# Exploring a nanobody interface on an archaeal helical protein

An arginine stands on one of the target's helices, a positive charge beside a stretch of small and oily side chains. The target is a Nitrosopumilus output domain-containing protein from the TACK group of archaea, possibly just one domain of it, and the binder is a nanobody. Every structure here, and every gain, loss or tie, is a computational estimate rather than a measurement.

Target sequence: MENYTVKRALVAVIIERTLNEFGKAEYREVENRLESEYGIYFTDCLENPEYFKRVIQDIYGNAHKQILEKINDYLGELREQKDYSDFIKILEHTN

Starting nanobody: QVQLQESGGGLVQAGGSLRLSCAASGNTSDIDITGWYRQAPGKEREFVAGILRDGGAFYADSVKGRFTISRDNAKNTVYLQMNSLKPEDTAVYYCAVDALITDPKPRVEEYWGQGTQVTVSS

Computed backbone of the complex, before any changes:
């Protein structure tokens, strides 16, 4: 669906903005790990939340929870839409 | 606040071209995504094309290869070049922006233009 392309883009921008707030070096590491380990980019994270979750847990440790909180805050009311809510639910599940 | 003004719509024959403009004013430095959407009578509004702050463009499958989105930062204007137009492209075209705001807390704000009519005759 055409709206899904916009959702992919918005999630990517939210992720990029959030990670840059926590440091450019870590941002680049997340970007590199997504590509090298899974062959995906930030624009693929809406569809691949498990890969994104795994990478941010590895790089940030406990601080990844603060990243999830910021992403959640950006989404706000948009979380009422199924695609966004499904994305967040996967990120919030503990391993 | 962001205000958006679309222009460039009109009547064109199938196979023709039009260029739509979306001029932004106000707090334009916060804009992260600018998009074009369209709504035909009796249909839901659908995404057409978008452009990111860094210049990355993305398109709905139905318009790939025919439409091109671009931005002139000096004019705070985003363009949609529409080539090889078909009657099914007939719709009111809207531009919209998404801005990621942090104050007082992180959120997305969305602003819409009033729309411009595009009519493609056979």
């Amino acid at each position: 669906m055409e709206n899904y392309t916009v959702k992919r883009a918005l999630v990517a921008v939210i992720i990029e903005r959030t990670l840059n707030e926590f440091g450019k070096a870590e941002y680049r590491e997340v970007e590199n790990r997504l590509e090298s380990e899974y062959g995906i980019y930030f624009t693929d994270c809406l569809e691949n939340p498990e890969y994104f979750k795994r990478v941010i847990q590895d790089i940030y440790g406990n601080a990844h929870k603060q990243i999830l909180e910021k992403i959640n805050d950006y989404l706000g009311e948009l979380r009422e839409q199924k695609d966004y809510s499904d994305f967040i639910k996967i990120l919030e599940h503990t391993n | 606040q962001v205000q958006l003004q679309e222009s460039g719509g009109g009547l064109v024959q199938a196979g023709g071209s039009l260029r739509l403009s979306c001029a932004a004013s106000g707090n334009t430095s916060d804009i992260d995504i600018t998009g074009w959407y369209r709504q035909a009578p009796g249909k839901e509004r659908e995404f057409v094309a978008g452009i990111l702050r860094d210049g990355g463009a993305f398109y709905a499958d139905s318009v790939k290869g025919r439409f091109t989105i671009s931005r002139d930062n000096a004019k705070n204007t985003v363009y949609l070049q529409m080539n090889s137009l078909k009657p099914e492209d007939t719709a009111v075209y809207y531009c919209a922006v998404d801005a990621l705001i942090t104050d007082p807390k992180p959120r997305v704000e969305e602003y819409w233009g009033q729309g411009t009519q595009v009519t493609v005759s056979s």

Numbering runs sequentially along each chain, without an antibody scheme, which makes that arginine the target's Arg17. Mutations are always in the nanobody, mostly in its binding loops, CDR1 to CDR3. Each design is built on and compared with the parent, the best design so far.

## 1. p.Asp32His + p.Thr102Arg + p.Arg107Lys + p.Val108Ala

In CDR1, Asp32 rests on target Val13 and forms a salt bridge with Arg17. In CDR3, Val108 meets target Leu10 and Leu78 and hydrogen-bonds to Tyr74, backbone to backbone, while Thr102 and Arg107 only graze the target.

The design is predicted to diminish binding sharply, and no reliable pose emerges. Losing both a charge pair and hydrophobic bulk may be responsible.

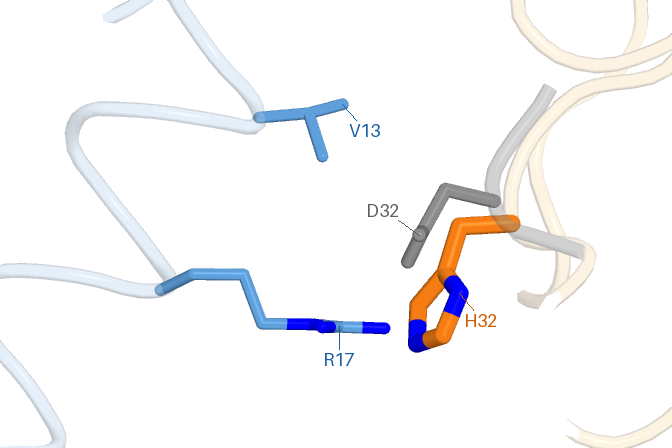
p.Asp32His overlaid on the parent's pose near Val13 and Arg17, with the old side chain gray, the new one orange and target residues blue. Each close-up shows one of several predicted models, with close polar atoms joined by dashes; the text goes by what most predictions agree on, which may be fewer bonds.

## 2. p.Asp32Asn + p.Arg53Ser + p.Tyr59Asp + p.Pro106Asn

Asp32 pairs with target Arg17, whereas CDR2's Arg53 brings a like charge near it. Tyr59 makes no lasting contact, and CDR3's Pro106 lies against target Lys70, Asp73 and Tyr74.

Predicted binding falls steeply, with no dependable pose. Any relief from repulsion may be outweighed by losing the acid or the proline.

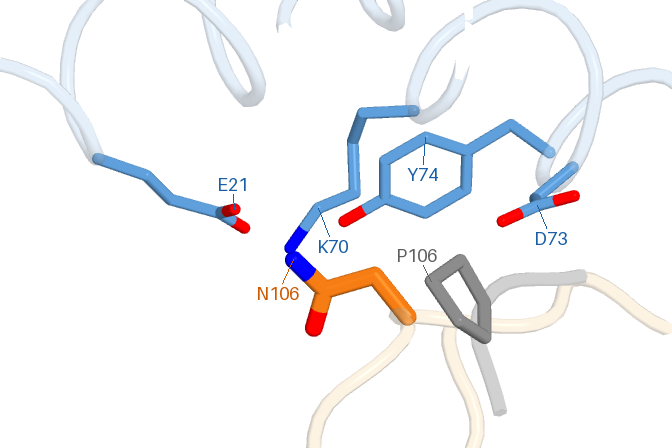
p.Pro106Asn overlaid on the parent's pose, near target Glu21, Lys70, Asp73 and Tyr74.

## 3. p.Tyr59Thr + p.Pro106Glu

Of these two, only Pro106 has steady contacts, among them target Asp73.

The pair is predicted to diminish binding greatly, leaving the pose uncertain. Proline's rigid ring may help shape CDR3, and glutamate could also repel Asp73.

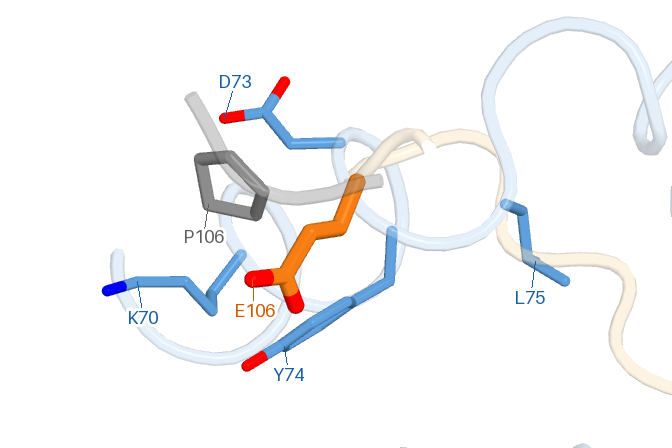
p.Pro106Glu overlaid on the parent's pose, near target Lys70, Asp73, Tyr74 and Leu75.

## 4. p.Asp32Gly + p.Ile33Phe + p.Leu52Met + p.Phe58Ala

Beside the Asp32 salt bridge, Ile33 covers target Ala9, Leu10 and Val13. In CDR2, Leu52 brushes that helix and Phe58 sits on target Thr5, Val6 and Ala9.

Modelled binding drops heavily, and the placement is unclear. Crowding at position 33, a gap at 58 and the missing acid are all plausible causes.

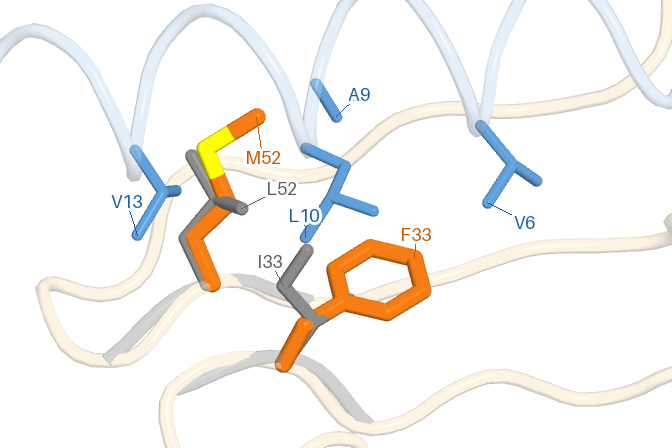
p.Ile33Phe + p.Leu52Met overlaid on the parent's pose, near target Val6, Ala9, Leu10 and Val13.

## 5. p.Leu100Met + p.Arg107Gly

CDR3's Leu100 nestles among target Val13, Ile14, Arg17 and Tyr74, while Arg107 skims Asp73 and Tyr74.

Together they are predicted to diminish binding severely, without a convincing pose. Both replacements are flexible and may loosen the loop.

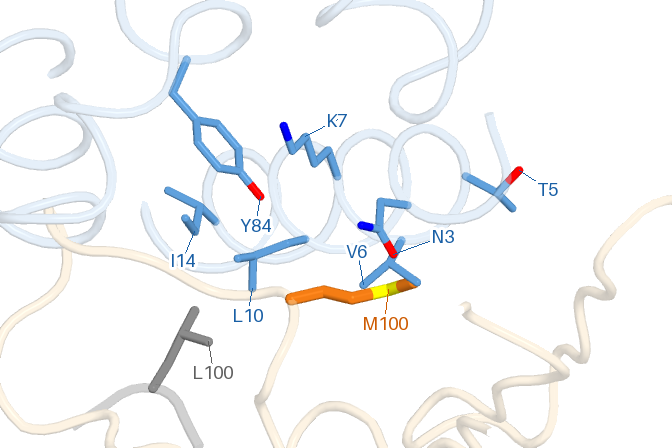
p.Leu100Met overlaid on the parent's pose, with target residues including Val6, Leu10 and Ile14.

## 6. p.Phe58Pro + p.Ile101Val + p.Pro106Tyr + p.Val108Ala

Phe58 covers the target's first helix, Pro106 and Val108 engage the region around target Tyr74, and Ile101 just reaches that tyrosine.

A large predicted loss follows, with no trustworthy pose. Packing is probably disturbed in both CDR2 and CDR3.

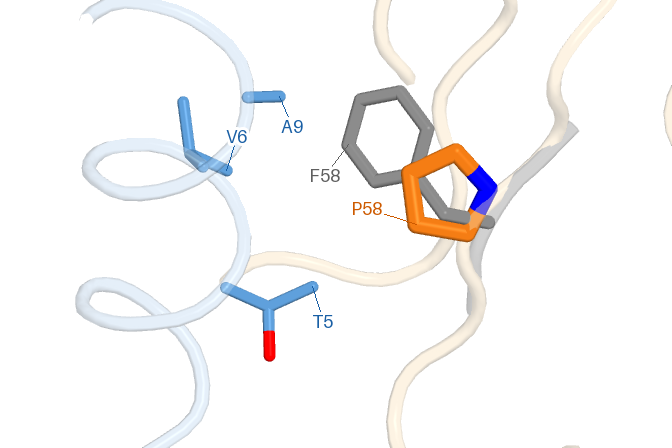
p.Phe58Pro overlaid on the parent's pose, near target Thr5, Val6 and Ala9.

## 7. p.Leu52Ile + p.Ile101Met

Both residues are peripheral, Leu52 brushing target Ala9 and Val13, and Ile101 brushing Tyr74.

These conservative swaps are predicted to diminish binding drastically, and the pose becomes unreliable. Such faint contacts do not explain the result.

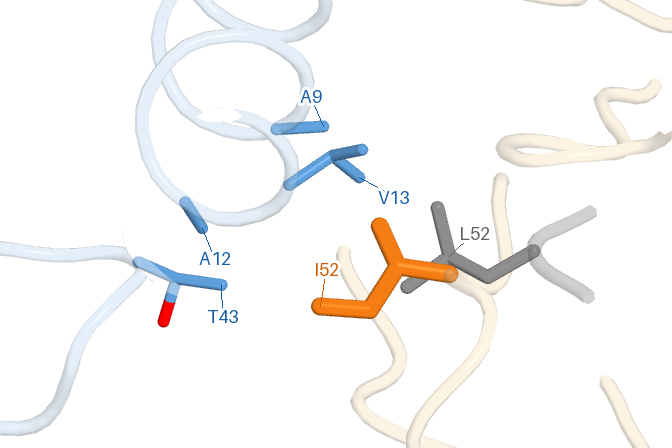
p.Leu52Ile near target Ala9, Ala12, Val13 and Thr43.

## 8. p.Asp32Glu + p.Asp54Asn + p.Lys105Glu + p.Val108Ile

Asp32 holds target Arg17, and Val108 contacts target Leu10, Leu78 and the Tyr74 backbone. Asp54 in CDR2 and Lys105 in CDR3 have no steady partners.

The combination is predicted to boost binding and becomes the parent. Glu32 keeps the salt bridge, Ile108 lies against target Leu10 and Tyr74 without the backbone bond, and Asn54 and Glu105 stay free. Nanobody Thr102 gains a hydrogen bond to Tyr74, and in the framework Phe47 reaches target Asn3 while Tyr37 leaves Val6. Slightly longer side chains of the same chemistry may fit better, though no mutation is isolated.

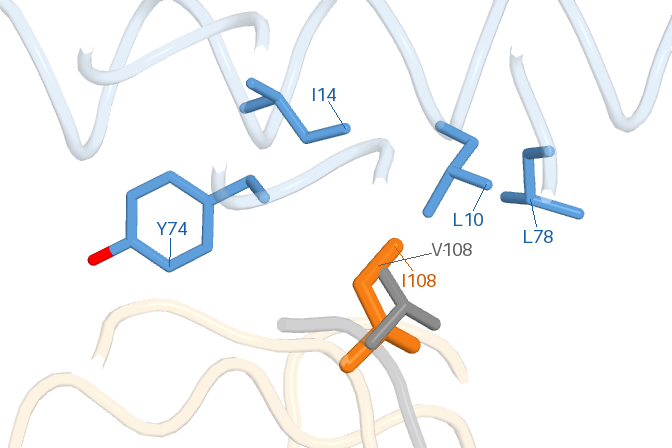
p.Val108Ile near target Leu10, Ile14, Tyr74 and Leu78.

## 9. p.Ala57Thr + p.Ile108Val

CDR2's Ala57 has no regular contact, while Ile108 touches target Leu10 and Tyr74.

Predicted binding is much weaker, with no settled pose. Valine is compatible with the starting complex, so either this parent depends more on isoleucine or threonine disturbs CDR2.

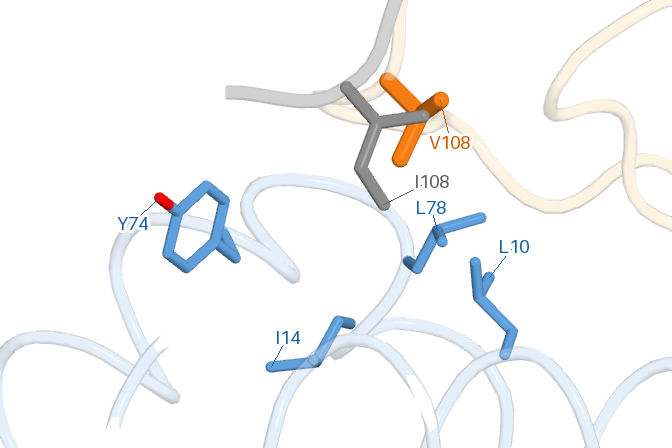
p.Ile108Val overlaid on the parent's pose, near target Leu10, Ile14, Tyr74 and Leu78.

## 10. p.Asp30Glu + p.Arg107Val

CDR1's Asp30 lightly touches target Arg17, and Arg107 skims target Asp73 and Tyr74.

This design is predicted to diminish binding substantially. Glu30 has no steady contact, and Val107 only grazes Tyr74. Nanobody Leu100 loses a backbone hydrogen bond to Arg17, and Thr102 loses its bond to Tyr74, suggesting that edge residues help position CDR3.

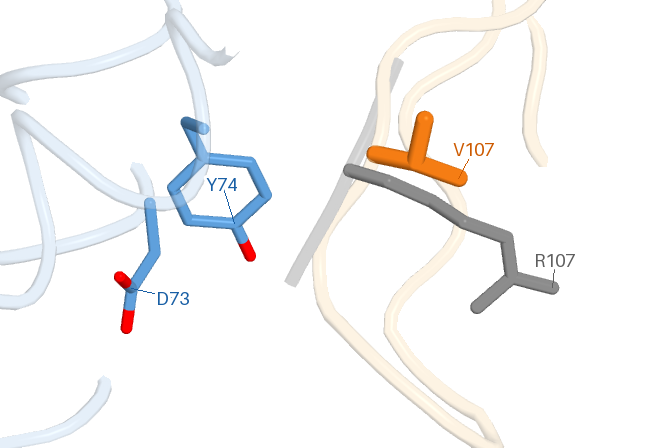
p.Arg107Val near target Asp73 and Tyr74.

## 11. p.Asp30Asn + p.Glu32Gln + p.Phe58Leu + p.Ile101Pro

Asp30 and Ile101 brush target Arg17, Glu32 pairs with it, and Phe58 covers target Thr5, Val6 and Ala9.

Computed binding plunges, and the pose is in doubt. Neutralizing both acids near the arginine is one likely cost, alongside the lost ring and a constrained CDR3 backbone.

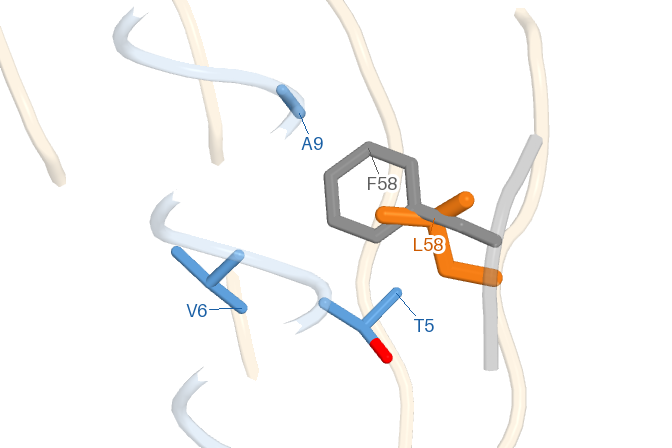
p.Phe58Leu near target Thr5, Val6 and Ala9.

## 12. p.Ile33Val + p.Phe58Trp + p.Leu100Phe + p.Ile108Val

All four make hydrophobic contacts: Ile33 and Phe58 around target Ala9, Leu100 and Ile108 around target Tyr74.

The set is predicted to diminish binding markedly, with no credible pose. Shrinking two side chains while enlarging two others may spoil the fit.

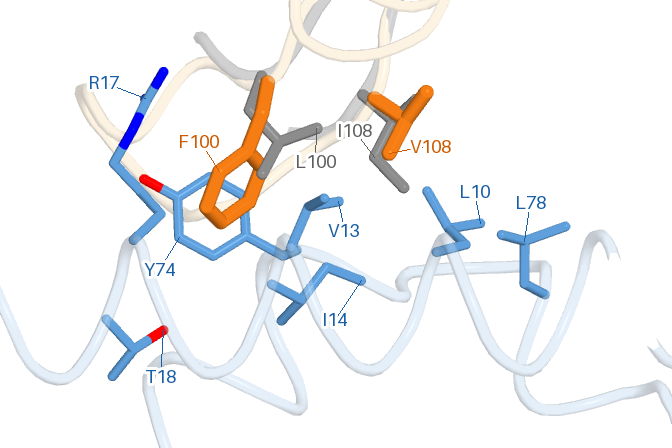
p.Leu100Phe + p.Ile108Val overlaid on the parent's pose, with target residues including Leu10, Ile14, Arg17 and Tyr74.

## 13. p.Leu52Arg + p.Thr102Ser

Leu52 hardly reaches target Ala9 and Val13, while Thr102 hydrogen-bonds to target Glu21 and Tyr74.

The pair is predicted to boost binding, and both mutations carry forward. Arg52 lies on Val13 and forms a salt bridge with target Glu16. Ser102 keeps threonine's bonds and adds one to target Arg17. Arginine's reach and serine's compact hydroxyl could each contribute.

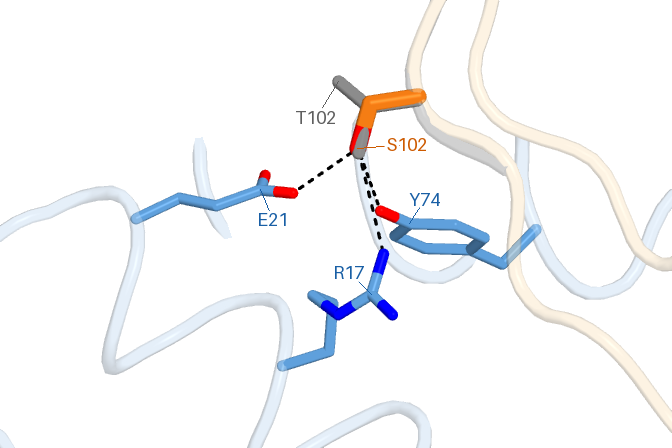
p.Thr102Ser near target Arg17, Glu21 and Tyr74.

## 14. p.Phe58Gly + p.Glu110Asn

Phe58 covers target Thr5, Val6 and Ala9, whereas CDR3's Glu110 has no lasting contact.

The prediction is a major loss of binding, with no firm pose. Glycine presumably leaves the ring's patch bare.

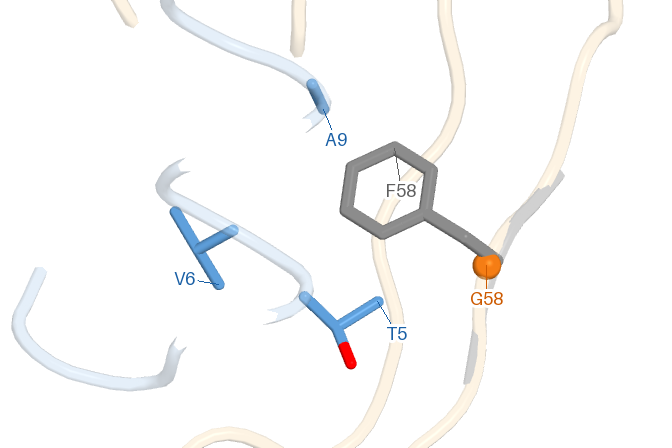
p.Phe58Gly overlaid on the parent's pose, near target Thr5, Val6 and Ala9.

## 15. p.Arg52Tyr + p.Phe58Leu

Arg52 pairs with target Glu16, and Phe58 sits further along the same helix, by Val6.

These mutations are predicted to diminish binding strongly, leaving the placement unresolved. Tyrosine cannot form the salt bridge, and leucine may cover less of the helix.

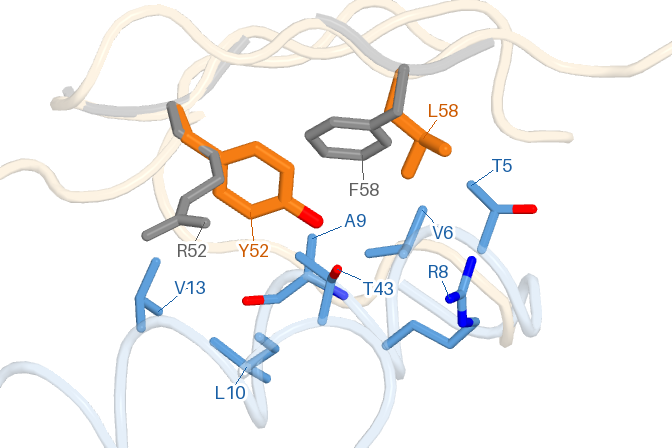
p.Arg52Tyr + p.Phe58Leu overlaid on the parent's pose, with target residues including Thr5, Val6, Ala9 and Val13.

## 16. p.Asp30Trp + p.Glu32Tyr

Asp30 grazes target Arg17, while Glu32 pairs with it and touches Val13.

Expected binding falls far below the parent's, without a reliable pose. Aromatic rings can stack on arginine, but here they seem poor substitutes for negative charge.

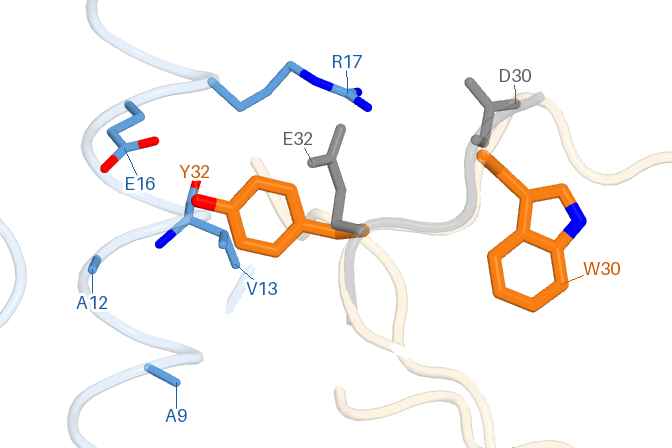
p.Asp30Trp + p.Glu32Tyr overlaid on the parent's pose, with target residues including Val13, Glu16 and Arg17.

## 17. p.Ile33Leu + p.Tyr59Leu

Ile33 covers target Ala9, Leu10 and Val13, and Tyr59 just brushes target Thr5.

Binding is predicted to stay about the same, so the parent is retained. Leu33 keeps those contacts, probably because it matches isoleucine's size and oiliness. Leu59 has no steady contact.

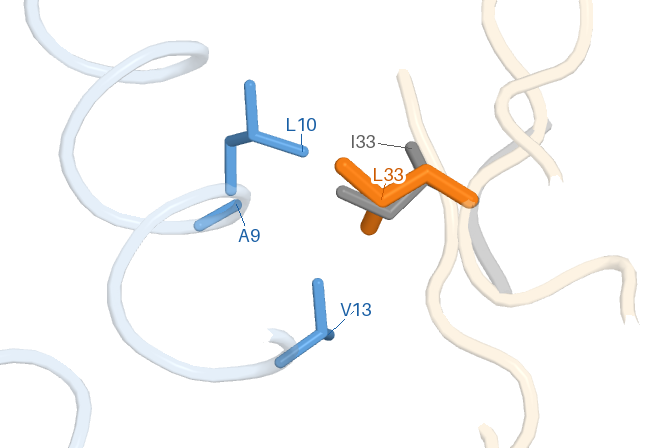
p.Ile33Leu near target Ala9, Leu10 and Val13.

## 18. p.Ile33Val + p.Ser102Arg

Ile33 sits on the same hydrophobic patch, and Ser102 hydrogen-bonds to target Arg17, Glu21 and Tyr74.

The design is predicted to diminish binding considerably. Val33 only grazes target Leu10 and Val13. Arg102 trades the hydrogen bonds for a salt bridge with Glu21, and nanobody Asp98 settles against Leu10. The new charge pair apparently cannot offset the lost packing and bonds.

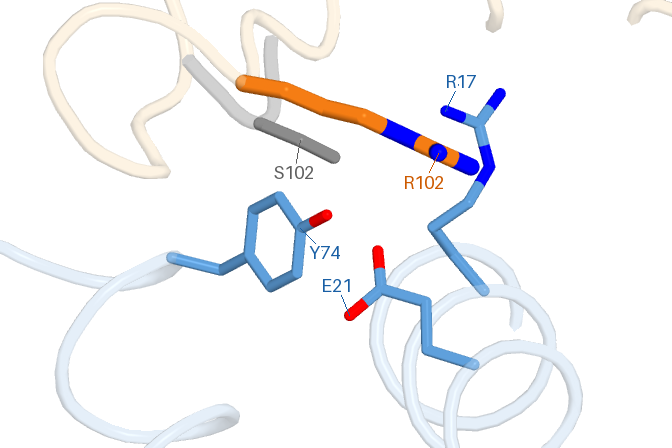
p.Ser102Arg near target Arg17, Glu21 and Tyr74.

## 19. p.Ser29Phe + p.Asp98Leu

CDR1's Ser29 has no steady contact, and CDR3's Asp98 only brushes target Leu10.

The two are predicted to boost binding, and both are kept. Phe29 stays off the target, while Leu98 meets target Met1 and Leu10. Nanobody Ala96 also reaches Met1, Arg52 gains target Ala9, and Ile108 makes a backbone bond to target Tyr74, although Ile33, Arg52 and Leu100 lose their packing against Val13. Replacing a charge beside an oily patch is the likeliest benefit, but Phe29 may act indirectly.

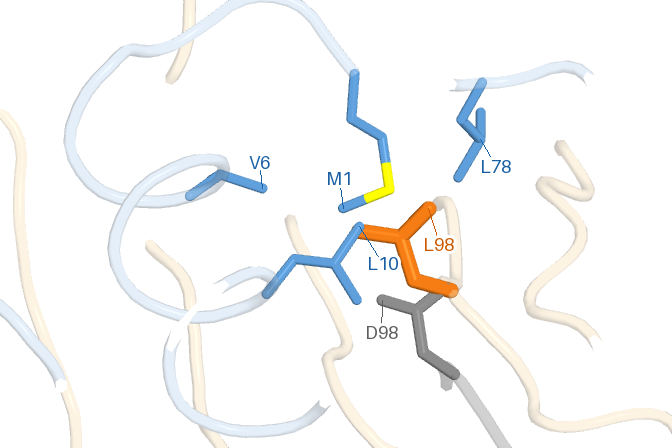
p.Asp98Leu near target Met1, Val6, Leu10 and Leu78.

## What this target wants

Design 19 is the best overall, combining the mutations of designs 8, 13 and 19. Its modelled interface is confident, and its predicted binding is far stronger than the starting nanobody's.

Final nanobody: QVQLQESGGGLVQAGGSLRLSCAASGNTFDIEITGWYRQAPGKEREFVAGIRRNGGAFYADSVKGRFTISRDNAKNTVYLQMNSLKPEDTAVYYCAVLALISDPEPRIEEYWGQGTQVTVSS

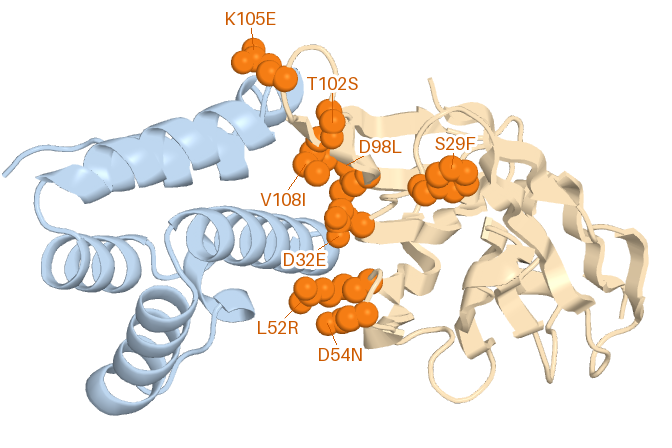
The final complex, with the target pale blue, the nanobody pale orange and side chains that differ from the start as orange spheres.

The predictions favor complementary charges around a hydrophobic center. Nanobody Asp30 and Glu32 both end up paired with target Arg17, and Arg52 with target Glu16. A small hydroxyl residue appears to suit position 102.

For the center, they favor isoleucine or leucine at nanobody position 33, phenylalanine at 58, leucine at 98 and 100, and isoleucine at 108. These cover target Thr5, Val6, Ala9, Leu10, Ile14, Tyr74 and Leu78. Target Met1 is surrounded by nanobody Tyr37, Ala96, Leu98, Glu110 and Trp112.

The predictions argue against removing the acid at 32, shrinking 33 or 108, and replacing Phe58, Leu100, Pro106 or the lightly touching Arg107. Since every design changes several residues at once, these are patterns across combinations, and no single mutation's effect is established.